# Reading the interface of a minibinder for a bacterial histidine kinase

Target, a bacterial histidine kinase or one domain of it: MSINAPILLFEPDSAVRASLKFSLELEAFNVVLAENGDGDPAVAACLVIDQRFREGDGLAFLADLRSSGCATPAILLATNPTRRLRERALAAGAVLVEKPLLGNALSQALRAILGRAEAA

Starting minibinder, 93 residues: STVKEKLLTLVGIGQKFKAQIRSWQRTGEGTPGEIRELMRKNRIKLKESKEVKAEARAKGQDDYKSSANNLINAFQRHLRALSRLLPEAIARQ

Backbone model:
């Protein structure tokens, strides 16, 4: 069995970041804390980006990565997203997952993305 | 202490519980008494995580409410794993 490439987590709040890493690792995801530049987005299995990352513009951060050639699937985490934010996320090809993360919504989105990538 | 500080403490404790559970799953060395004690500690931290979730909800801190929910799920998963280890340990006595 191949070891899965890491999930890069871009989350600015240390408590949210620590809790997400802990919970996802219990579900056997390989999580790298990437808020300070660790990890390589181009070879990651998925990017998980909080919209508040980079002073409130996580989608702009994703656009910068895309402009550099990064095609890695992305999930955007947002609290109470506006209709405009939903439209921007769709246009950027990011899967929007709403906070608060109820049940297993993030892990389900990750499994769907990783399953599609594996099947392809 | 703040909700953020409580969450960070609970994550740290949860990681210690996880390491111990994985060690016992790998080695089979946990005694029934040790496993029961860790189950008790997990139930306490599960309760504390529910209290932190309620505090975060009351303060409108949606991100921290979500973090507390992640911890609740994690401690519940730990208790399920320990419940599977306990009969194995009893049988080894």

The site includes a target helix bearing Ala15, Val16, Ser19, Leu20, Phe22, Ser23 and Leu26, with nearby loops carrying Asp13, Arg52, Lys99, Pro100 and Leu101. Binder helices 1 and 3 both lie against the target helix, and helix 3 also reaches the loops.

All structures and effects described here are computed predictions, with no experimental test behind them. Each step changes the binder and is compared with the reference, the best design up to that point.

## Along the target helix

Q: What do L7M and A74M do to the starting design?

A: The pair is predicted to be severely damaging. Binder Leu7 originally rests on target Ala15, and binder Ala74 on target Phe22. Methionine may be too long for one of these spaces, but the variant cannot be placed reliably, so the cause stays open.

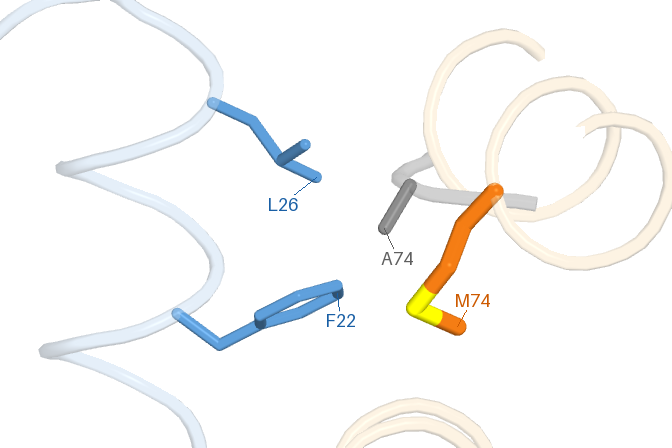
A74M near target Phe22 and Leu26, with the old side chain in gray, the new one in orange and target residues in blue. Throughout, dashed lines are the polar contacts of just the one model drawn; only those that persist from model to model count as bonds in the text.

Q: How does the binder respond to N70L with L79G?

A: It is predicted to bind far more tightly, and both changes enter the reference. Binder Asn70 meets only target Ser23, whereas leucine spans Ser19, Leu20 and Ser23, plausibly burying more nonpolar surface. Binder position 79 makes no lasting target contact either way. Leu70 is thus the likelier cause, though this step does not isolate it.

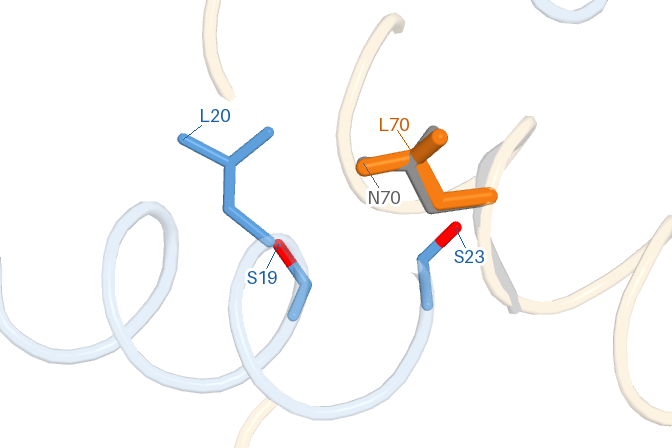
N70L beside target Ser19, Leu20 and Ser23.

Q: What follows from L71M and R77N?

A: They are predicted to be tolerated, without gain, so the reference stands. Methionine at binder position 71 leans on target Phe22 as leucine does. Asn77 gives up the arginine's hydrogen bond to the backbone of target Leu26, which suggests that this bond is dispensable.

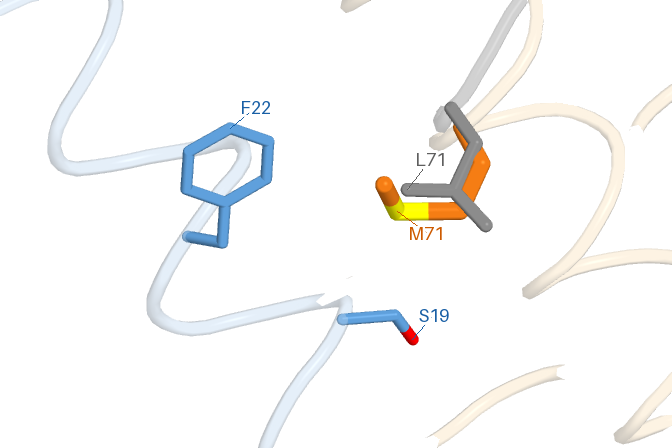
L71M with target Ser19 and Phe22.

## The charged patch and the neighboring helix

Q: How do G14F and D63E affect the design?

A: They are expected to reduce affinity sharply. In the reference, binder Asp63 forms salt bridges with target Arg52 and Lys99 and a hydrogen bond to Thr79, while binder Gly14 grazes target Phe22. No dependable arrangement emerges for the variant. Glutamate keeps the charge, so its length or the phenylalanine's bulk may be responsible.

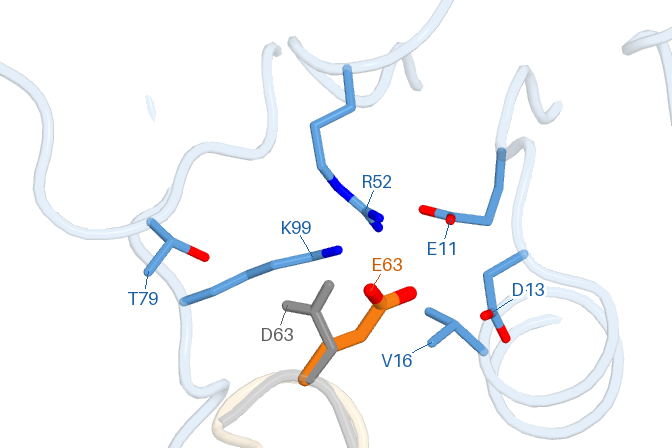
D63E laid onto the earlier design's pose, near target Arg52, Thr79 and Lys99.

Q: What about Y64L together with R77M?

A: This variant is predicted to bind more weakly. Binder Tyr64 lies against target Asp13 and Val16 and hydrogen-bonds to Asp13, whereas leucine has no donor and only skims that surface. Met77 trades a backbone hydrogen bond for contact with target Leu26 and Glu27. A new bond from binder Lys4 to target Ser14 apparently cannot compensate.

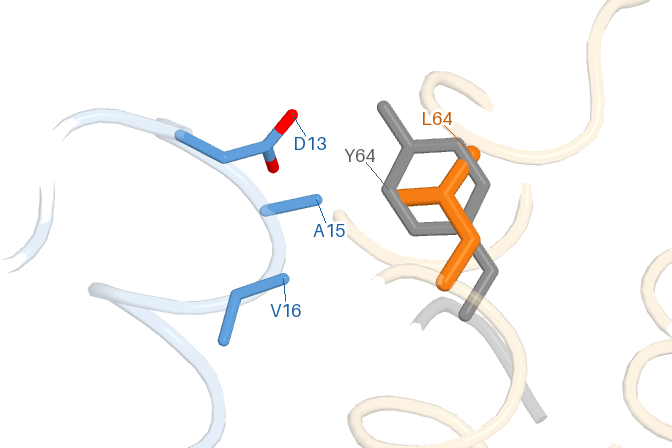
Y64L facing target Asp13, Ala15 and Val16.

Q: Where do Q15Y and L70Q lead?

A: They are predicted to impair binding greatly. Binder Gln15 normally sits on target Phe22, and binder Leu70 on target Ser19, Leu20 and Ser23. A polar amide may suit the leucine's site poorly, but the variant's placement is too uncertain to tell which change matters.

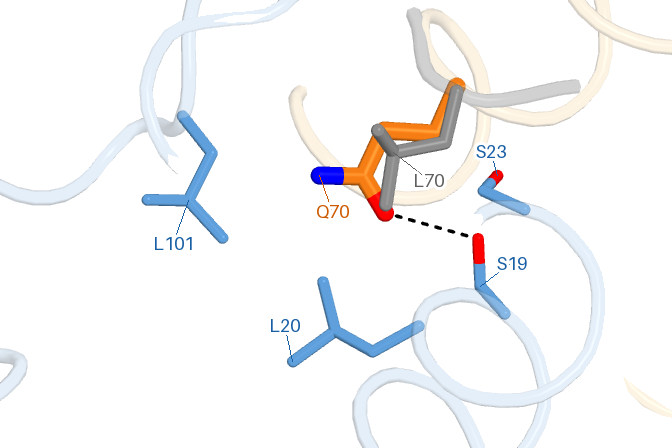
L70Q among target Ser19, Leu20, Ser23 and Leu101.

Q: What if Y64L is paired with S67L?

A: A large loss of affinity is expected, and no trustworthy complex emerges. The leucines remove the hydroxyls that link binder Tyr64 to target Asp13 and binder Ser67 to target Ser19. Since Y64L costs less with its earlier partner, crowding at position 67 is a reasonable guess.

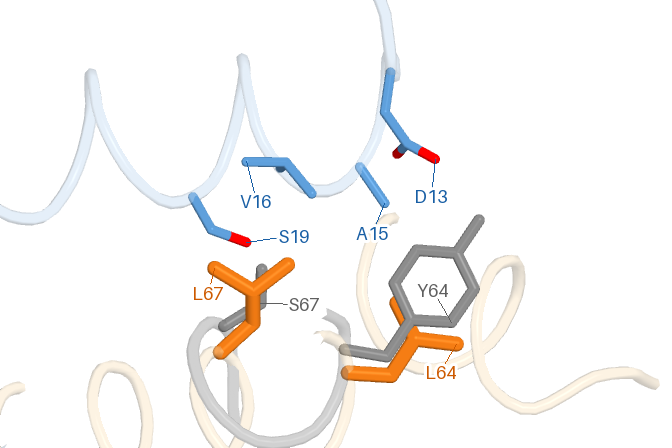
S67L and Y64L opposite target Asp13, Ala15, Val16 and Ser19.

## Around the target's Pro100 loop

Q: What is the effect of D63Q and N69V?

A: Predicted binding is essentially unchanged, and neither is kept. Binder Gln63 exchanges the aspartate's salt bridges for contact with target Val16, and binder Val69 settles against target Leu102. Binder Ser66 loses its hydrogen bond to the backbone of target Leu101. The new packing may offset the lost polar contacts.

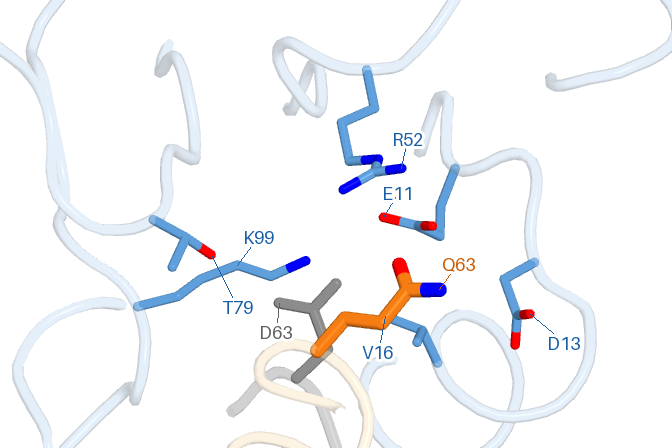
D63Q with target Val16, Arg52, Thr79 and Lys99.

Q: How do D62V and K65M fare?

A: They are expected to enhance affinity, and both join N70L and L79G in the reference. Binder Asp62 hardly reaches target Thr79 and Pro100, but valine nestles against both and against Lys99. Met65 keeps the lysine's contact with target Pro100. Nonpolar side chains probably suit the proline ring better than charged ones, although the credit cannot be divided.

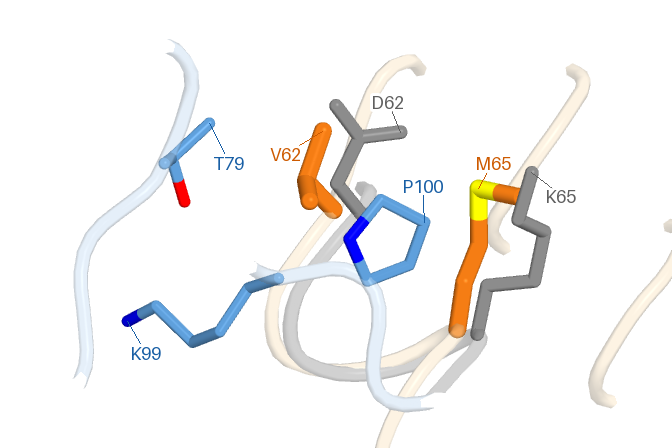
D62V and K65M around target Thr79, Lys99 and Pro100.

## From target Asp13 to Leu26

Q: What comes of K4P and Q15E?

A: The pair is predicted to be tolerated but is not adopted. Proline removes the salt bridge between binder Lys4 and target Asp13. Binder Glu15 still touches target Phe22, though it brings a negative charge near target Glu25. Both look unfavorable, so the contacts do not explain the even result.

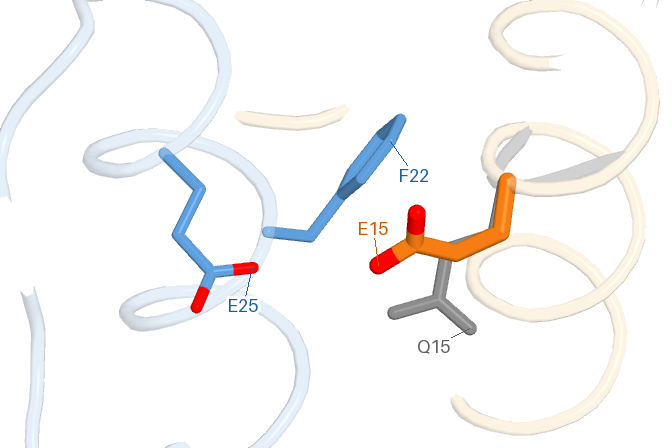
Q15E next to target Phe22 and Glu25.

Q: What happens with G14Y and L70N?

A: Weaker binding is predicted. Binder Asn70 hydrogen-bonds to target Ser23 and meets Phe22, but leaves Ser19 and Leu20. Binder Tyr14 also reaches target Phe22, while binder Gln15 loses that ring and binder Val11 loses target Ala18 and Ser19. The tyrosine may be nudging helix 1 aside, so either change could contribute.

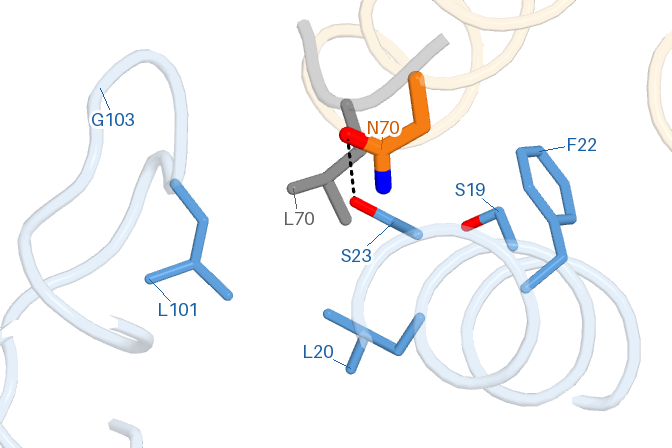
L70N near target Ser19, Leu20, Phe22 and Ser23.

Q: How does the design take D63T and L70T?

A: The threonines are predicted to be highly damaging. Binder Thr63 touches target Val16 in place of the salt bridges to Arg52 and Lys99, and the short Thr70 retains only target Ser23. Binder Lys4 also parts from target Asp13, and binder Val62 from target Lys99, suggesting a wider loosening.

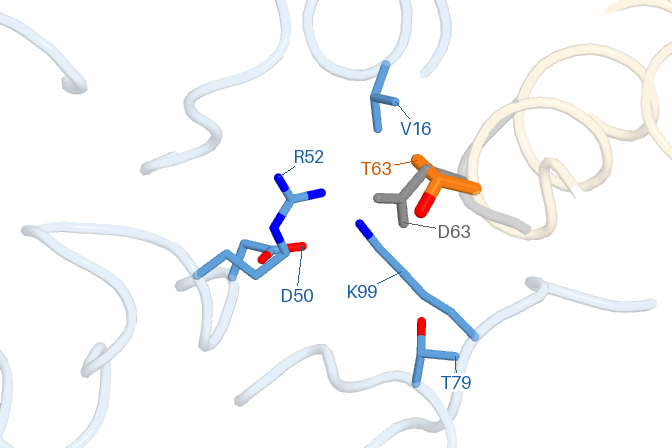
D63T amid target Val16, Asp50, Arg52 and Lys99.

Q: What does K4P do alongside G79L?

A: Expected affinity stays level, leaving the reference in place. The salt bridge to target Asp13 disappears again, and binder Leu70 slips off target Ser19. The restored Leu79 makes no stable target contact. That it returns at no evident cost supports the inference that N70L drives the earlier gain.

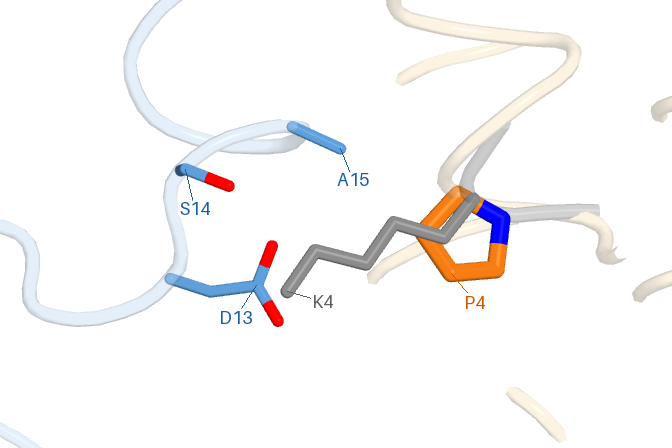
K4P by target Asp13, Ser14 and Ala15.

Q: And L70A combined with H78Y?

A: These changes are predicted to impair binding. Binder Ala70 only brushes target Ser19 and Ser23 and no longer reaches Leu20. Tyr78 adds target Phe22 to the histidine's contact with Leu26, but binder Lys18 loses Phe22. Alanine probably leaves the leucine's space underfilled, though the tyrosine may share the blame.

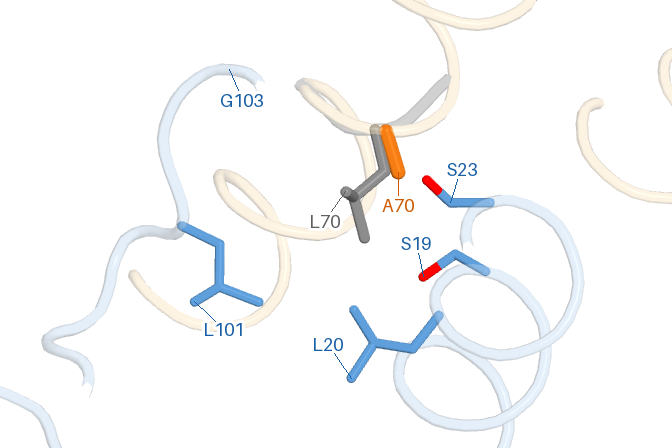
L70A with target Ser19, Leu20 and Ser23.

## Binder helix 3 and the target loops

Q: What results from S66F and L70Y?

A: The variant is predicted to bind more weakly. Binder Phe66 spreads onto target Val16, Leu20, Leu77 and Lys99, but lacks the serine's hydrogen bond to the Leu101 backbone. Binder Tyr70 keeps target Leu20 and Ser23 and bonds to the backbone of Leu106 and Ser107. Elsewhere, binder Leu71, Ala74 and His78 gain contacts, while Arg77 loses its bond to target Leu26. These broader contacts do not readily explain the loss; accommodating the rings may strain the fit.

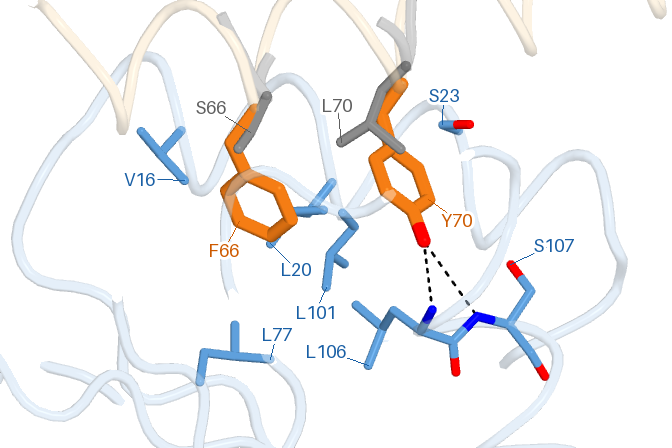
L70Y and S66F among target Val16, Leu20, Ser23, Leu101 and Leu106.

Q: How do L7I and N69Y compare with the reference?

A: They are predicted to be neutral and are not carried forward. Isoleucine preserves the leucine's contact with target Ala15. Binder Asn69 hydrogen-bonds to the backbone of target Leu101, whereas tyrosine bonds to that of Gly103 and lies along Leu102 and Gly103, seemingly an even trade.

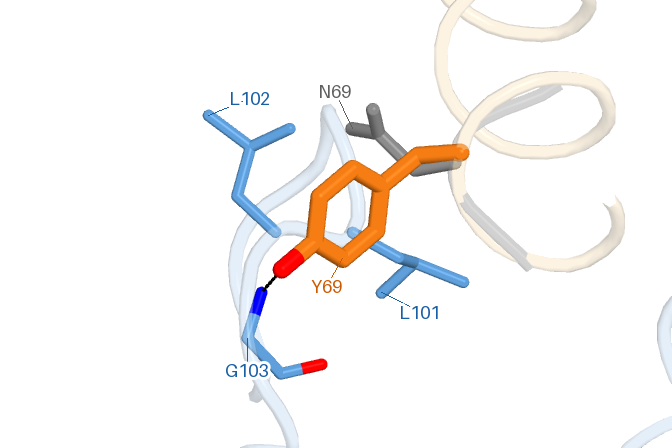
N69Y along target Leu101, Leu102 and Gly103.

Q: What do Y64H and R77K bring?

A: Little change in affinity is expected, so the reference holds. Binder His64 packs less than tyrosine but keeps the hydrogen bond to target Asp13, which may be why this pair fares better than those with Leu64. Binder Lys77 swaps target Leu26 for a salt bridge with Glu27, and binder Leu70 picks up target Gly103.

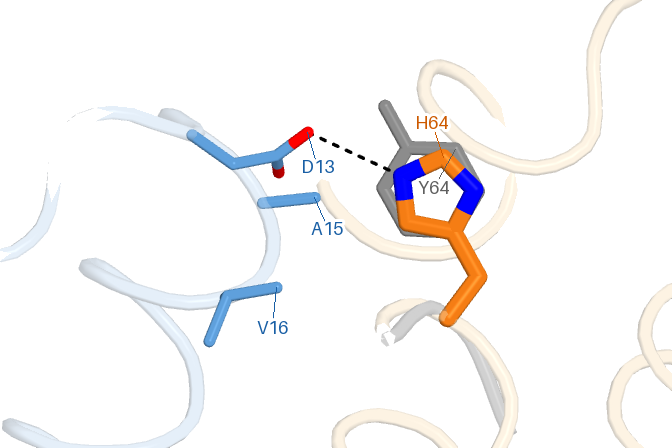
Y64H beside target Asp13, Ala15 and Val16.

Q: What is the outcome of K4H with D63L?

A: Much weaker binding is predicted, with no reliable placement on the target. The changes remove the charges that pair binder Lys4 with target Asp13 and binder Asp63 with target Arg52 and Lys99. Losing Lys4 is tolerated in other steps, so a nonpolar leucine among charged residues is the stronger suspect.

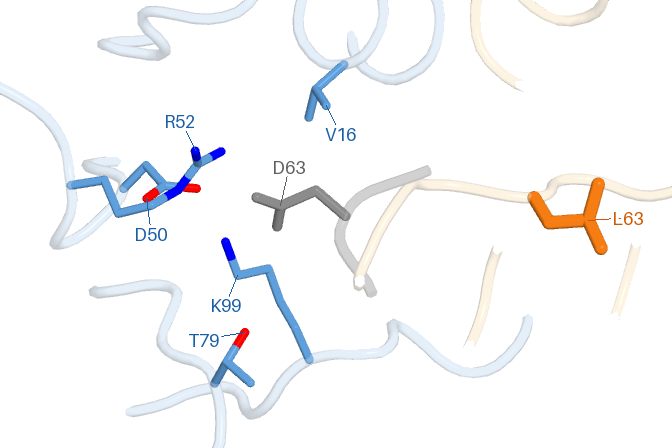
D63L laid onto the earlier design's pose, near target Asp50, Arg52 and Lys99.

Q: How does D63S perform with S67A?

A: The combination is predicted to be tolerated, without displacing the reference. Binder Ser63 replaces the salt bridges with hydrogen bonds to the same target residues, Arg52 and Lys99, and may relieve repulsion from target Asp50. Binder Ala67 loses the hydrogen bond to target Ser19, hinting that small size matters more there than the hydroxyl.

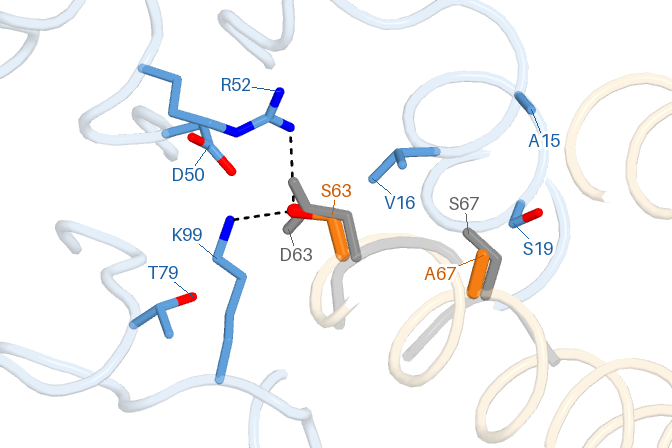
D63S and S67A with target Val16, Ser19, Asp50, Arg52 and Lys99.

## The whole interface

The best design overall carries D62V, K65M, N70L and L79G. It is predicted to bind far more tightly than the start, and its interface is modelled with confidence.

Final sequence: STVKEKLLTLVGIGQKFKAQIRSWQRTGEGTPGEIRELMRKNRIKLKESKEVKAEARAKGQVDYMSSANLLINAFQRHGRALSRLLPEAIARQ

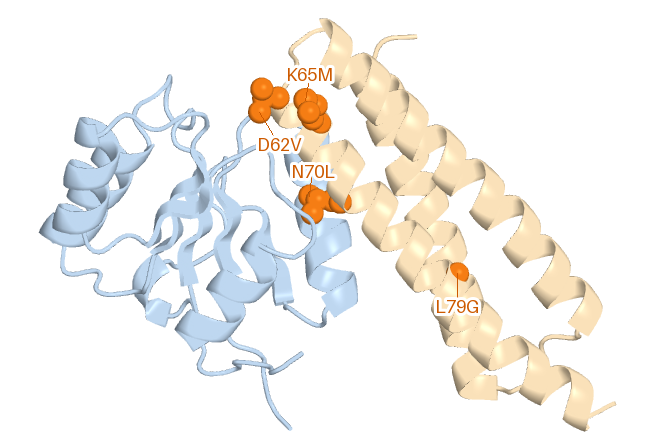
The final complex, with the target in pale blue, the binder in pale orange and side chains that differ from the start as orange spheres.

Because the changes come in pairs, the preferences of single positions are inferences. The predictions most clearly favor leucine at binder position 70, against target Ser19, Leu20 and Ser23: every pair that replaces it, whether with a smaller, polar or aromatic residue, fares worse. They also favor nonpolar Val62 and Met65 together beside target Pro100. Binder Leu7 and Leu8 cover target Ala15, while binder Val11, Gln15, Lys18, Leu71 and Ala74 surround target Phe22.

At binder position 63, near target Arg52 and Lys99, the predictions accept aspartate, serine or glutamine, while pairs containing glutamate, threonine or leucine do badly. Position 64 appears to want a ring that can hydrogen-bond to target Asp13, either tyrosine or histidine, and positions 66 and 67 seem best kept small. Positions 69 and 77 allow more variety. The predictions argue against added bulk at binder positions 14, 66, 67 and 74, even where a larger side chain touches more of the target.